# Substitutions in an antibody Fv against ribosomal protein eL22

Target, large ribosomal subunit protein eL22 from Hemiselmis andersenii: MPPVKKGAPVKGKAGQKGKKSTLKFYLDCTTAETDSILDVSNFEKYLKENIKVMGKAGNLGDAVVVGKEKSKITVTSEMAFSKRYLKYLAKKYLKKHQMRDFLRVVSTNKSTYELKYYHIEQNDADEDSE

Starting Fv: VH: QVQLQHSGGGLEQPGGSLRISCAASGFTFSDYSMSWVRQAPGKGLQWVSTISSSGGNTHYADSVRGRFTVSRDTSKNMVYLQMNSLRVEDTALYYCVKDTFLLFFWGQGTLVTVSS VL: DIQMTQSPATLSVSPGETVTLSCRASQSVKILVAWYRHKAGQAPMILVSGASKRESGAPARFSGSGYGTEFTLTITSLQSEDFAVYYCLQELKGRTTFGQGTKVEVK

The target site spans Asp35 to Glu49, Lys96 to Phe102 and Tyr117 to Ile120, mixing charged and hydrophobic side chains. Binder residues are marked HC (heavy chain) or LC (light chain) and numbered sequentially along each chain. All structures and binding effects are model predictions, and experiments might show otherwise. Each variant is compared with the template, the best design so far.

## LC K30R

What happens when LC K30R changes this CDR-L1 residue?

Prediction: The variant ranks better and becomes the template. Like lysine, arginine forms a salt bridge with target Asp35 and packs against target Tyr117. The contacts do not explain the gain, though the flat guanidinium group may suit the aromatic ring.

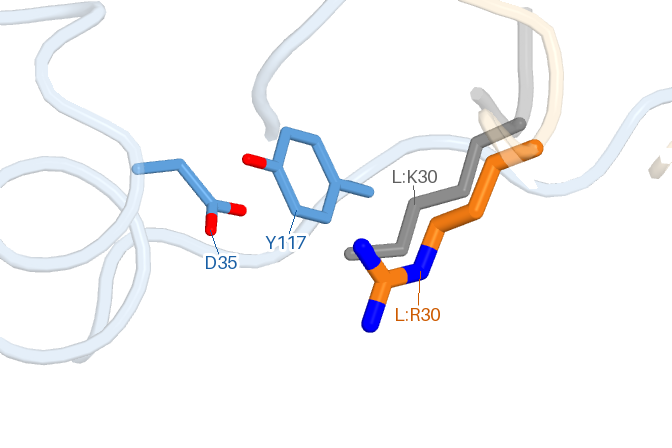
LC K30R beside target Asp35 and Tyr117, with the old side chain gray, the new one orange and target residues blue. Dashes in these pictures mark polar contacts in a single prediction; the description keeps to bonds found in a majority of the models.

## HC Y32H and F101M

How do HC Y32H and F101M fare together?

Prediction: Predicted affinity is much lower, so the template stays. HC Tyr32 hydrogen-bonds to the backbone of target Lys96 and rests on His97, whereas the smaller histidine makes no lasting contact. HC Met101 still meets target Ile37, Met99 and Phe102. Losing tyrosine is the more visible cost, but either substitution could contribute.

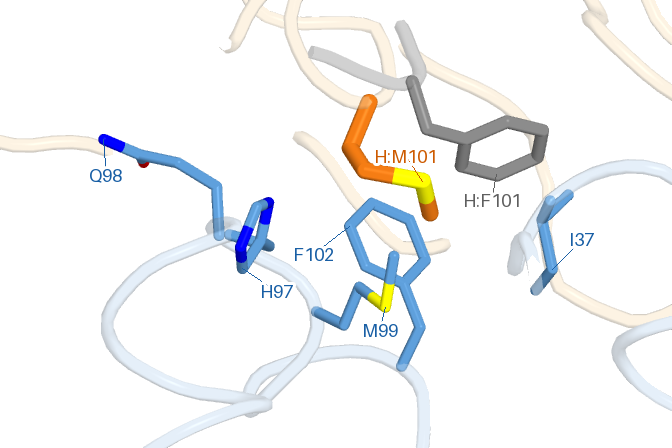
HC F101M among target Ile37, Met99 and Phe102.

## HC D31V and L103Y

What do HC D31V and L103Y do?

Prediction: The pair is predicted to be harmful and is dropped. In CDR-H1, valine gives up aspartate's hydrogen bond to target Asn42 and salt bridge to Lys96, and only leans on His97. HC Tyr103 adds packing on target Phe102 and a hydrogen bond to Asp101, apparently without compensating.

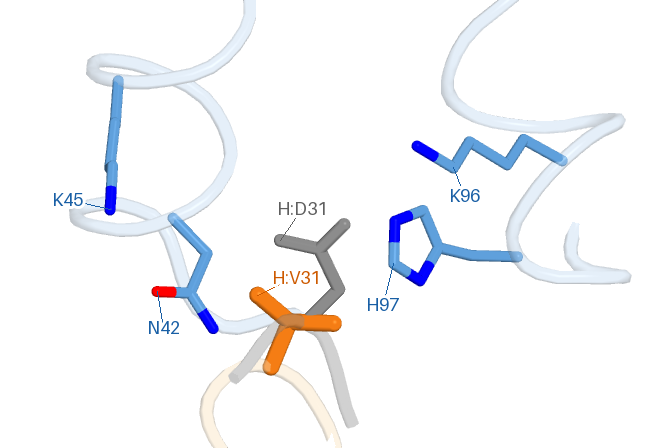
HC D31V near target Asn42, Lys45, Lys96 and His97.

## LC I31N and L32F

How does CDR-L1 respond to LC I31N and L32F?

Prediction: Predicted binding is improved, and both are kept. LC Asn31 lies against target Phe102, where isoleucine lay against Ile120. LC Phe32 retains leucine's partners, target Phe102 and Tyr117. A ring plausibly fits these aromatic neighbors better, although neither substitution is tested alone.

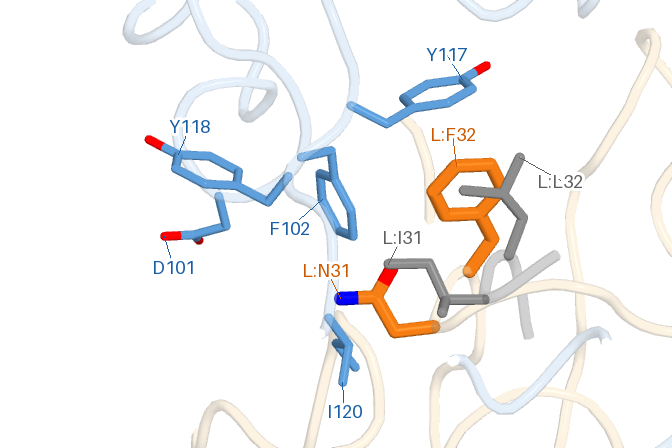
LC I31N and L32F with target Phe102, Tyr117 and Ile120.

## HC F101H and L103D

What follows from HC F101H and L103D in CDR-H3?

Prediction: The variant ranks worse and is set aside. Histidine occupies phenylalanine's place against target Ile37, Met99 and Phe102, but its polar ring probably suits that hydrophobic patch less well. HC Asp103 loses most of leucine's contact with target Gln98.

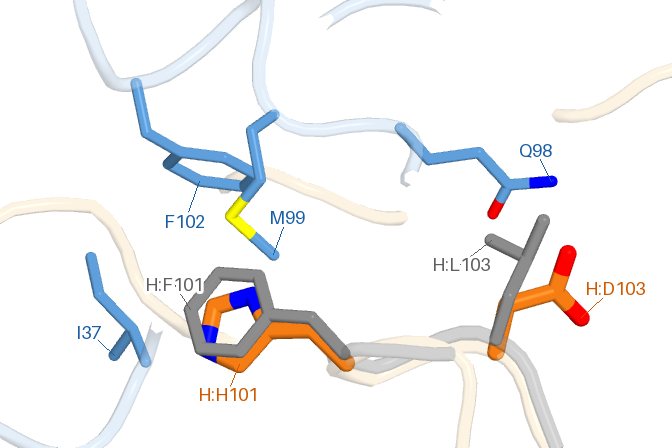
HC F101H and L103D beside target Ile37, Gln98, Met99 and Phe102.

## HC D31A and T100S

What is the effect of HC D31A with T100S?

Prediction: Predicted affinity is lower, and neither is kept. Alanine cannot reproduce HC Asp31's salt bridges to target Lys45 and Lys96 or its hydrogen bond to Asn42. HC Ser100 hydrogen-bonds to target Gln98 but lacks threonine's packing on His97 and Gln98.

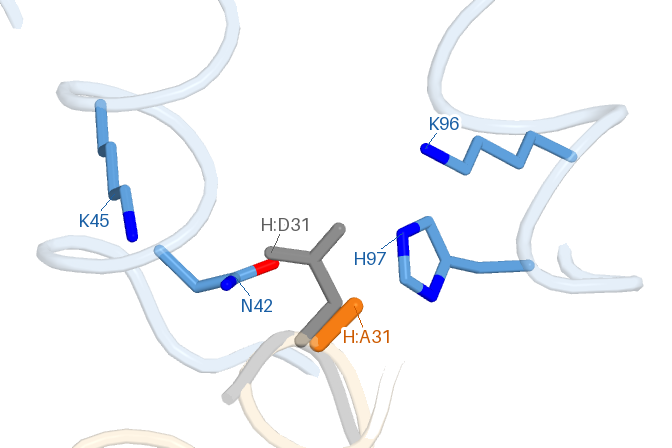
HC D31A facing target Asn42, Lys45 and Lys96.

## HC S54D and T100Q, LC L92S

How do HC S54D, HC T100Q and LC L92S work in combination?

Prediction: The set is predicted to be helpful and enters the template. HC Gln100 keeps threonine's packing and reaches the backbone of target Lys96 with a hydrogen bond, a possible source of the gain. The other changes look unfavorable: HC Asp54 trades hydrogen bonds to target Asp39 for a nearby like charge, and LC Ser92 only grazes target Asp35, where leucine packed. Their separate effects are unknown.

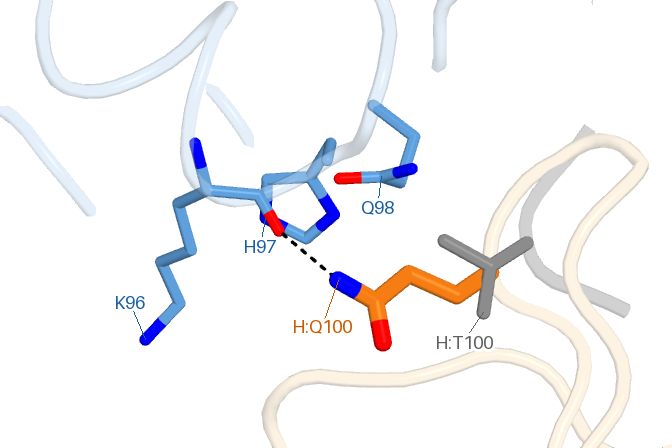
HC T100Q with target Lys96, His97 and Gln98.

## HC Q100H

What does HC Q100H do on its own?

Prediction: Predicted binding is reduced, so glutamine stays. Histidine forms hydrogen bonds with target His97 but gives up the Lys96 backbone bond and the packing on Gln98. Glutamine's flexible reach seems a better match for this stretch.

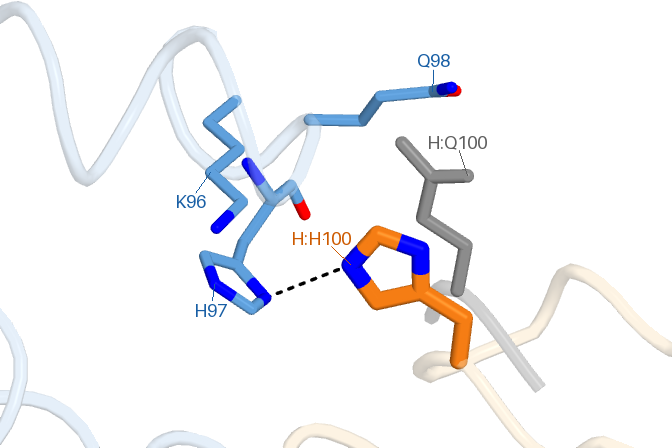
HC Q100H against target Lys96, His97 and Gln98.

## HC D31T and LC K93T

What happens with threonines from HC D31T and LC K93T?

Prediction: The variant ranks far worse and is discarded. HC Thr31 loses the salt bridges to target Lys45 and Lys96. In CDR-L3, LC Thr93 loses both a salt bridge and a backbone hydrogen bond to target Asp35. Removing charge pairs at two separate places may explain the size of the drop.

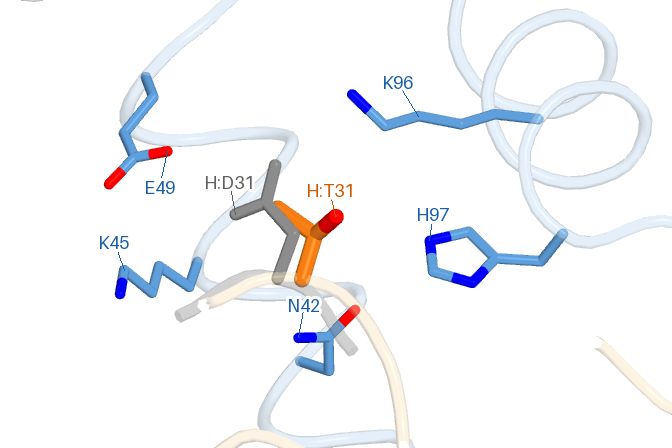
HC D31T near target Asn42, Lys45, Glu49 and Lys96.

## LC R30A and G94S

How does the light chain respond to LC R30A and G94S?

Prediction: Predicted affinity is lower, leaving the template unchanged. Alanine is too short to maintain arginine's packing on target Tyr117. LC Ser94, like glycine, only brushes the target near Ser36, so the lost arginine is the likelier cause.

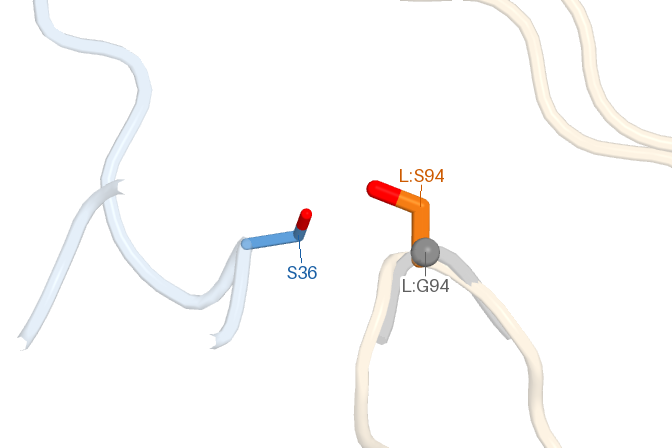
LC G94S next to target Ser36.

## HC D31T, LC E91V and K93H

What comes of combining HC D31T with LC E91V and K93H?

Prediction: Predicted binding is greatly reduced, and none is carried forward. HC Thr31 keeps a backbone hydrogen bond to target Asn42 but cannot pair with the lysines' charges. LC His93 offers target Asp35 a hydrogen bond in place of a salt bridge, while LC position 91 remains peripheral. Neutral polar groups appear to be poor replacements for these charges.

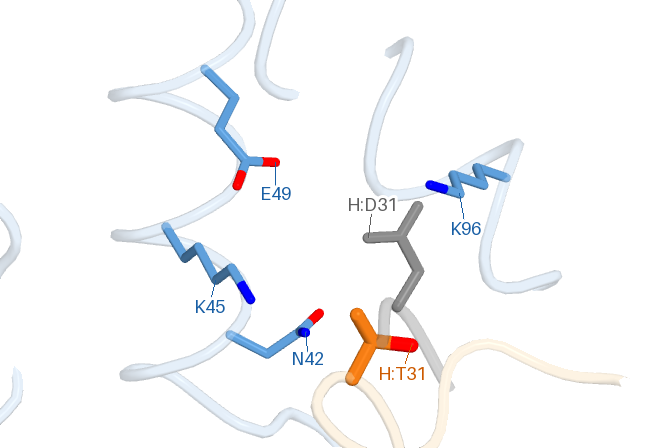
HC D31T among target Asn42, Lys45, Glu49 and Lys96.

## HC S30R and L103F, LC G50M

What do the larger side chains of HC S30R, HC L103F and LC G50M bring?

Prediction: The set is predicted to be very harmful and is dropped. HC Arg30 gains a salt bridge to target Glu49, but puts positive charge beside Lys45, to which serine hydrogen-bonded. HC Asp31 also loses its bridge to that lysine. This disruption may outweigh LC Met50's new packing on target Phe102. HC Phe103, like leucine, rests on target Gln98.

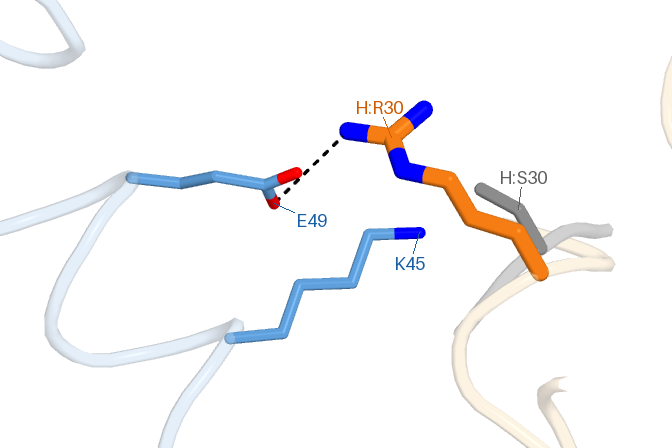
HC S30R with target Lys45 and Glu49.

## HC F101W and LC S92Y

How do the aromatic substitutions HC F101W and LC S92Y fare?

Prediction: The variant ranks worse, so the template stands. Tryptophan meets the same target residues as phenylalanine, Ile37, Met99 and Phe102, and LC Tyr92 adds packing on target Asp35. The added bulk may disturb neighbors, since HC Gln100 loses its packing on target His97, but the contacts give no clear cause.

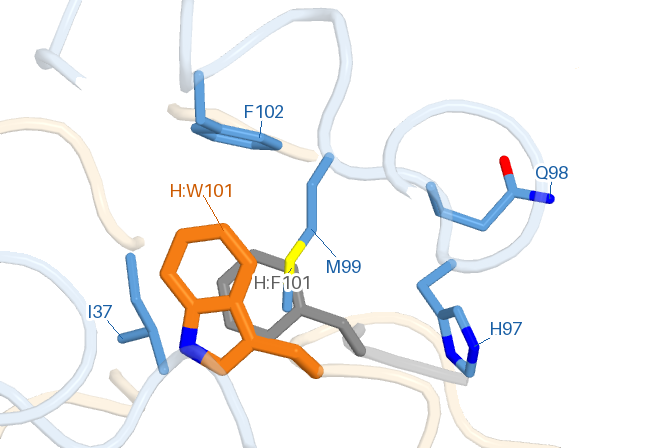
HC F101W against target Ile37, Met99 and Phe102.

## HC G56S and LC E91K

What is the result of HC G56S with LC E91K?

Prediction: Predicted affinity is higher, and both join the template. HC position 56 makes no stable target contact before or after, and LC position 91 only skims target Ile37. Direct contacts do not account for the gain. The charge reversal might act at a distance, favoring the acidic region around target Asp35.

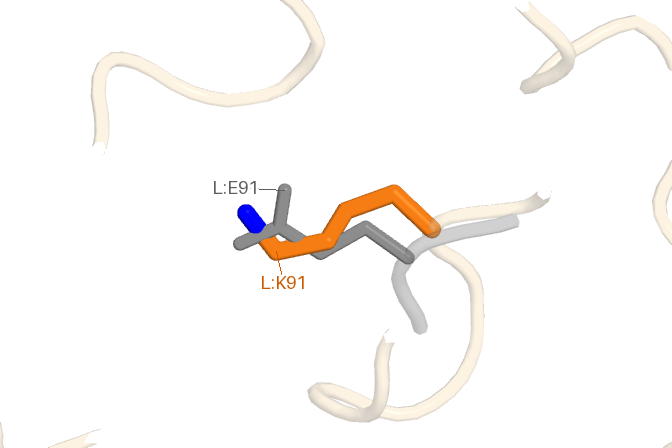
LC E91K, with no target residue close enough to be drawn.

## LC R30W

What does LC R30W do in CDR-L1?

Prediction: The substitution is predicted to be harmful, and arginine is retained. In this template, arginine packs on target Tyr117 and hydrogen-bonds to the Tyr118 backbone. Tryptophan holds neither contact, suggesting that a long, flexible hydrogen-bond donor serves better here than bulk.

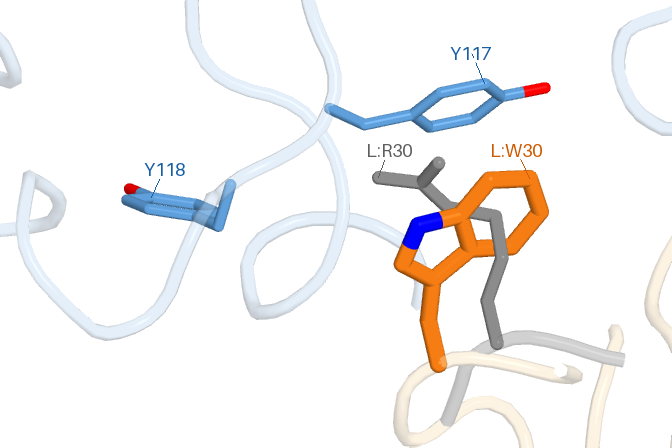
LC R30W near target Tyr117 and Tyr118.

## The resulting design

The best design carries HC S54D, G56S and T100Q with LC K30R, I31N, L32F, E91K and L92S. It ranks far better than the start, and its interface is predicted with confidence.

Final Fv: VH: QVQLQHSGGGLEQPGGSLRISCAASGFTFSDYSMSWVRQAPGKGLQWVSTISSDGSNTHYADSVRGRFTVSRDTSKNMVYLQMNSLRVEDTALYYCVKDQFLLFFWGQGTLVTVSS VL: DIQMTQSPATLSVSPGETVTLSCRASQSVRNFVAWYRHKAGQAPMILVSGASKRESGAPARFSGSGYGTEFTLTITSLQSEDFAVYYCLQKSKGRTTFGQGTKVEVK

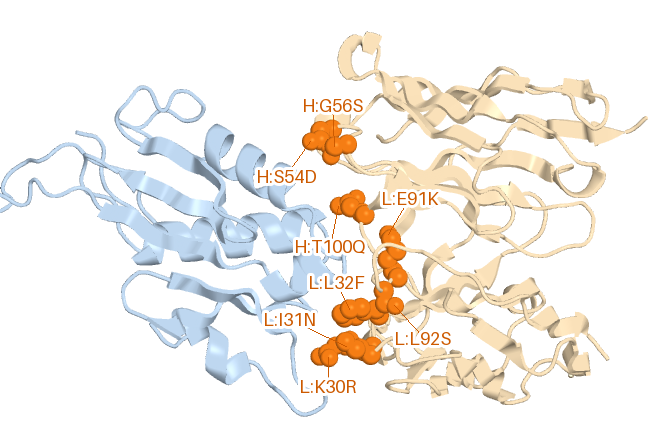
The final complex, with the target pale blue, the binder pale orange and side chains that differ from the start as orange spheres.

## What this target wants

The predictions favor a hydrophobic center, with HC Phe101 on target Ile37, Met99 and Phe102, supported by HC Leu102 and LC Phe32. Around it they favor matched charges: HC Asp31 toward target Lys45 and Lys96, LC Lys93 toward target Asp35, and the unvaried LC Lys53 toward target Asp101.

Single substitutions give the clearest evidence, supporting arginine at LC 30 beside target Tyr117 and glutamine at HC 100 beside target Lys96. HC Ser30, Tyr32 and Leu103 also appear worth keeping.

The predictions disfavor neutralizing HC Asp31 or LC Lys93, placing a positive charge beside target Lys45, and replacing HC Phe101 with methionine, histidine or tryptophan. These cautions come from combined substitutions, so each position's share remains uncertain.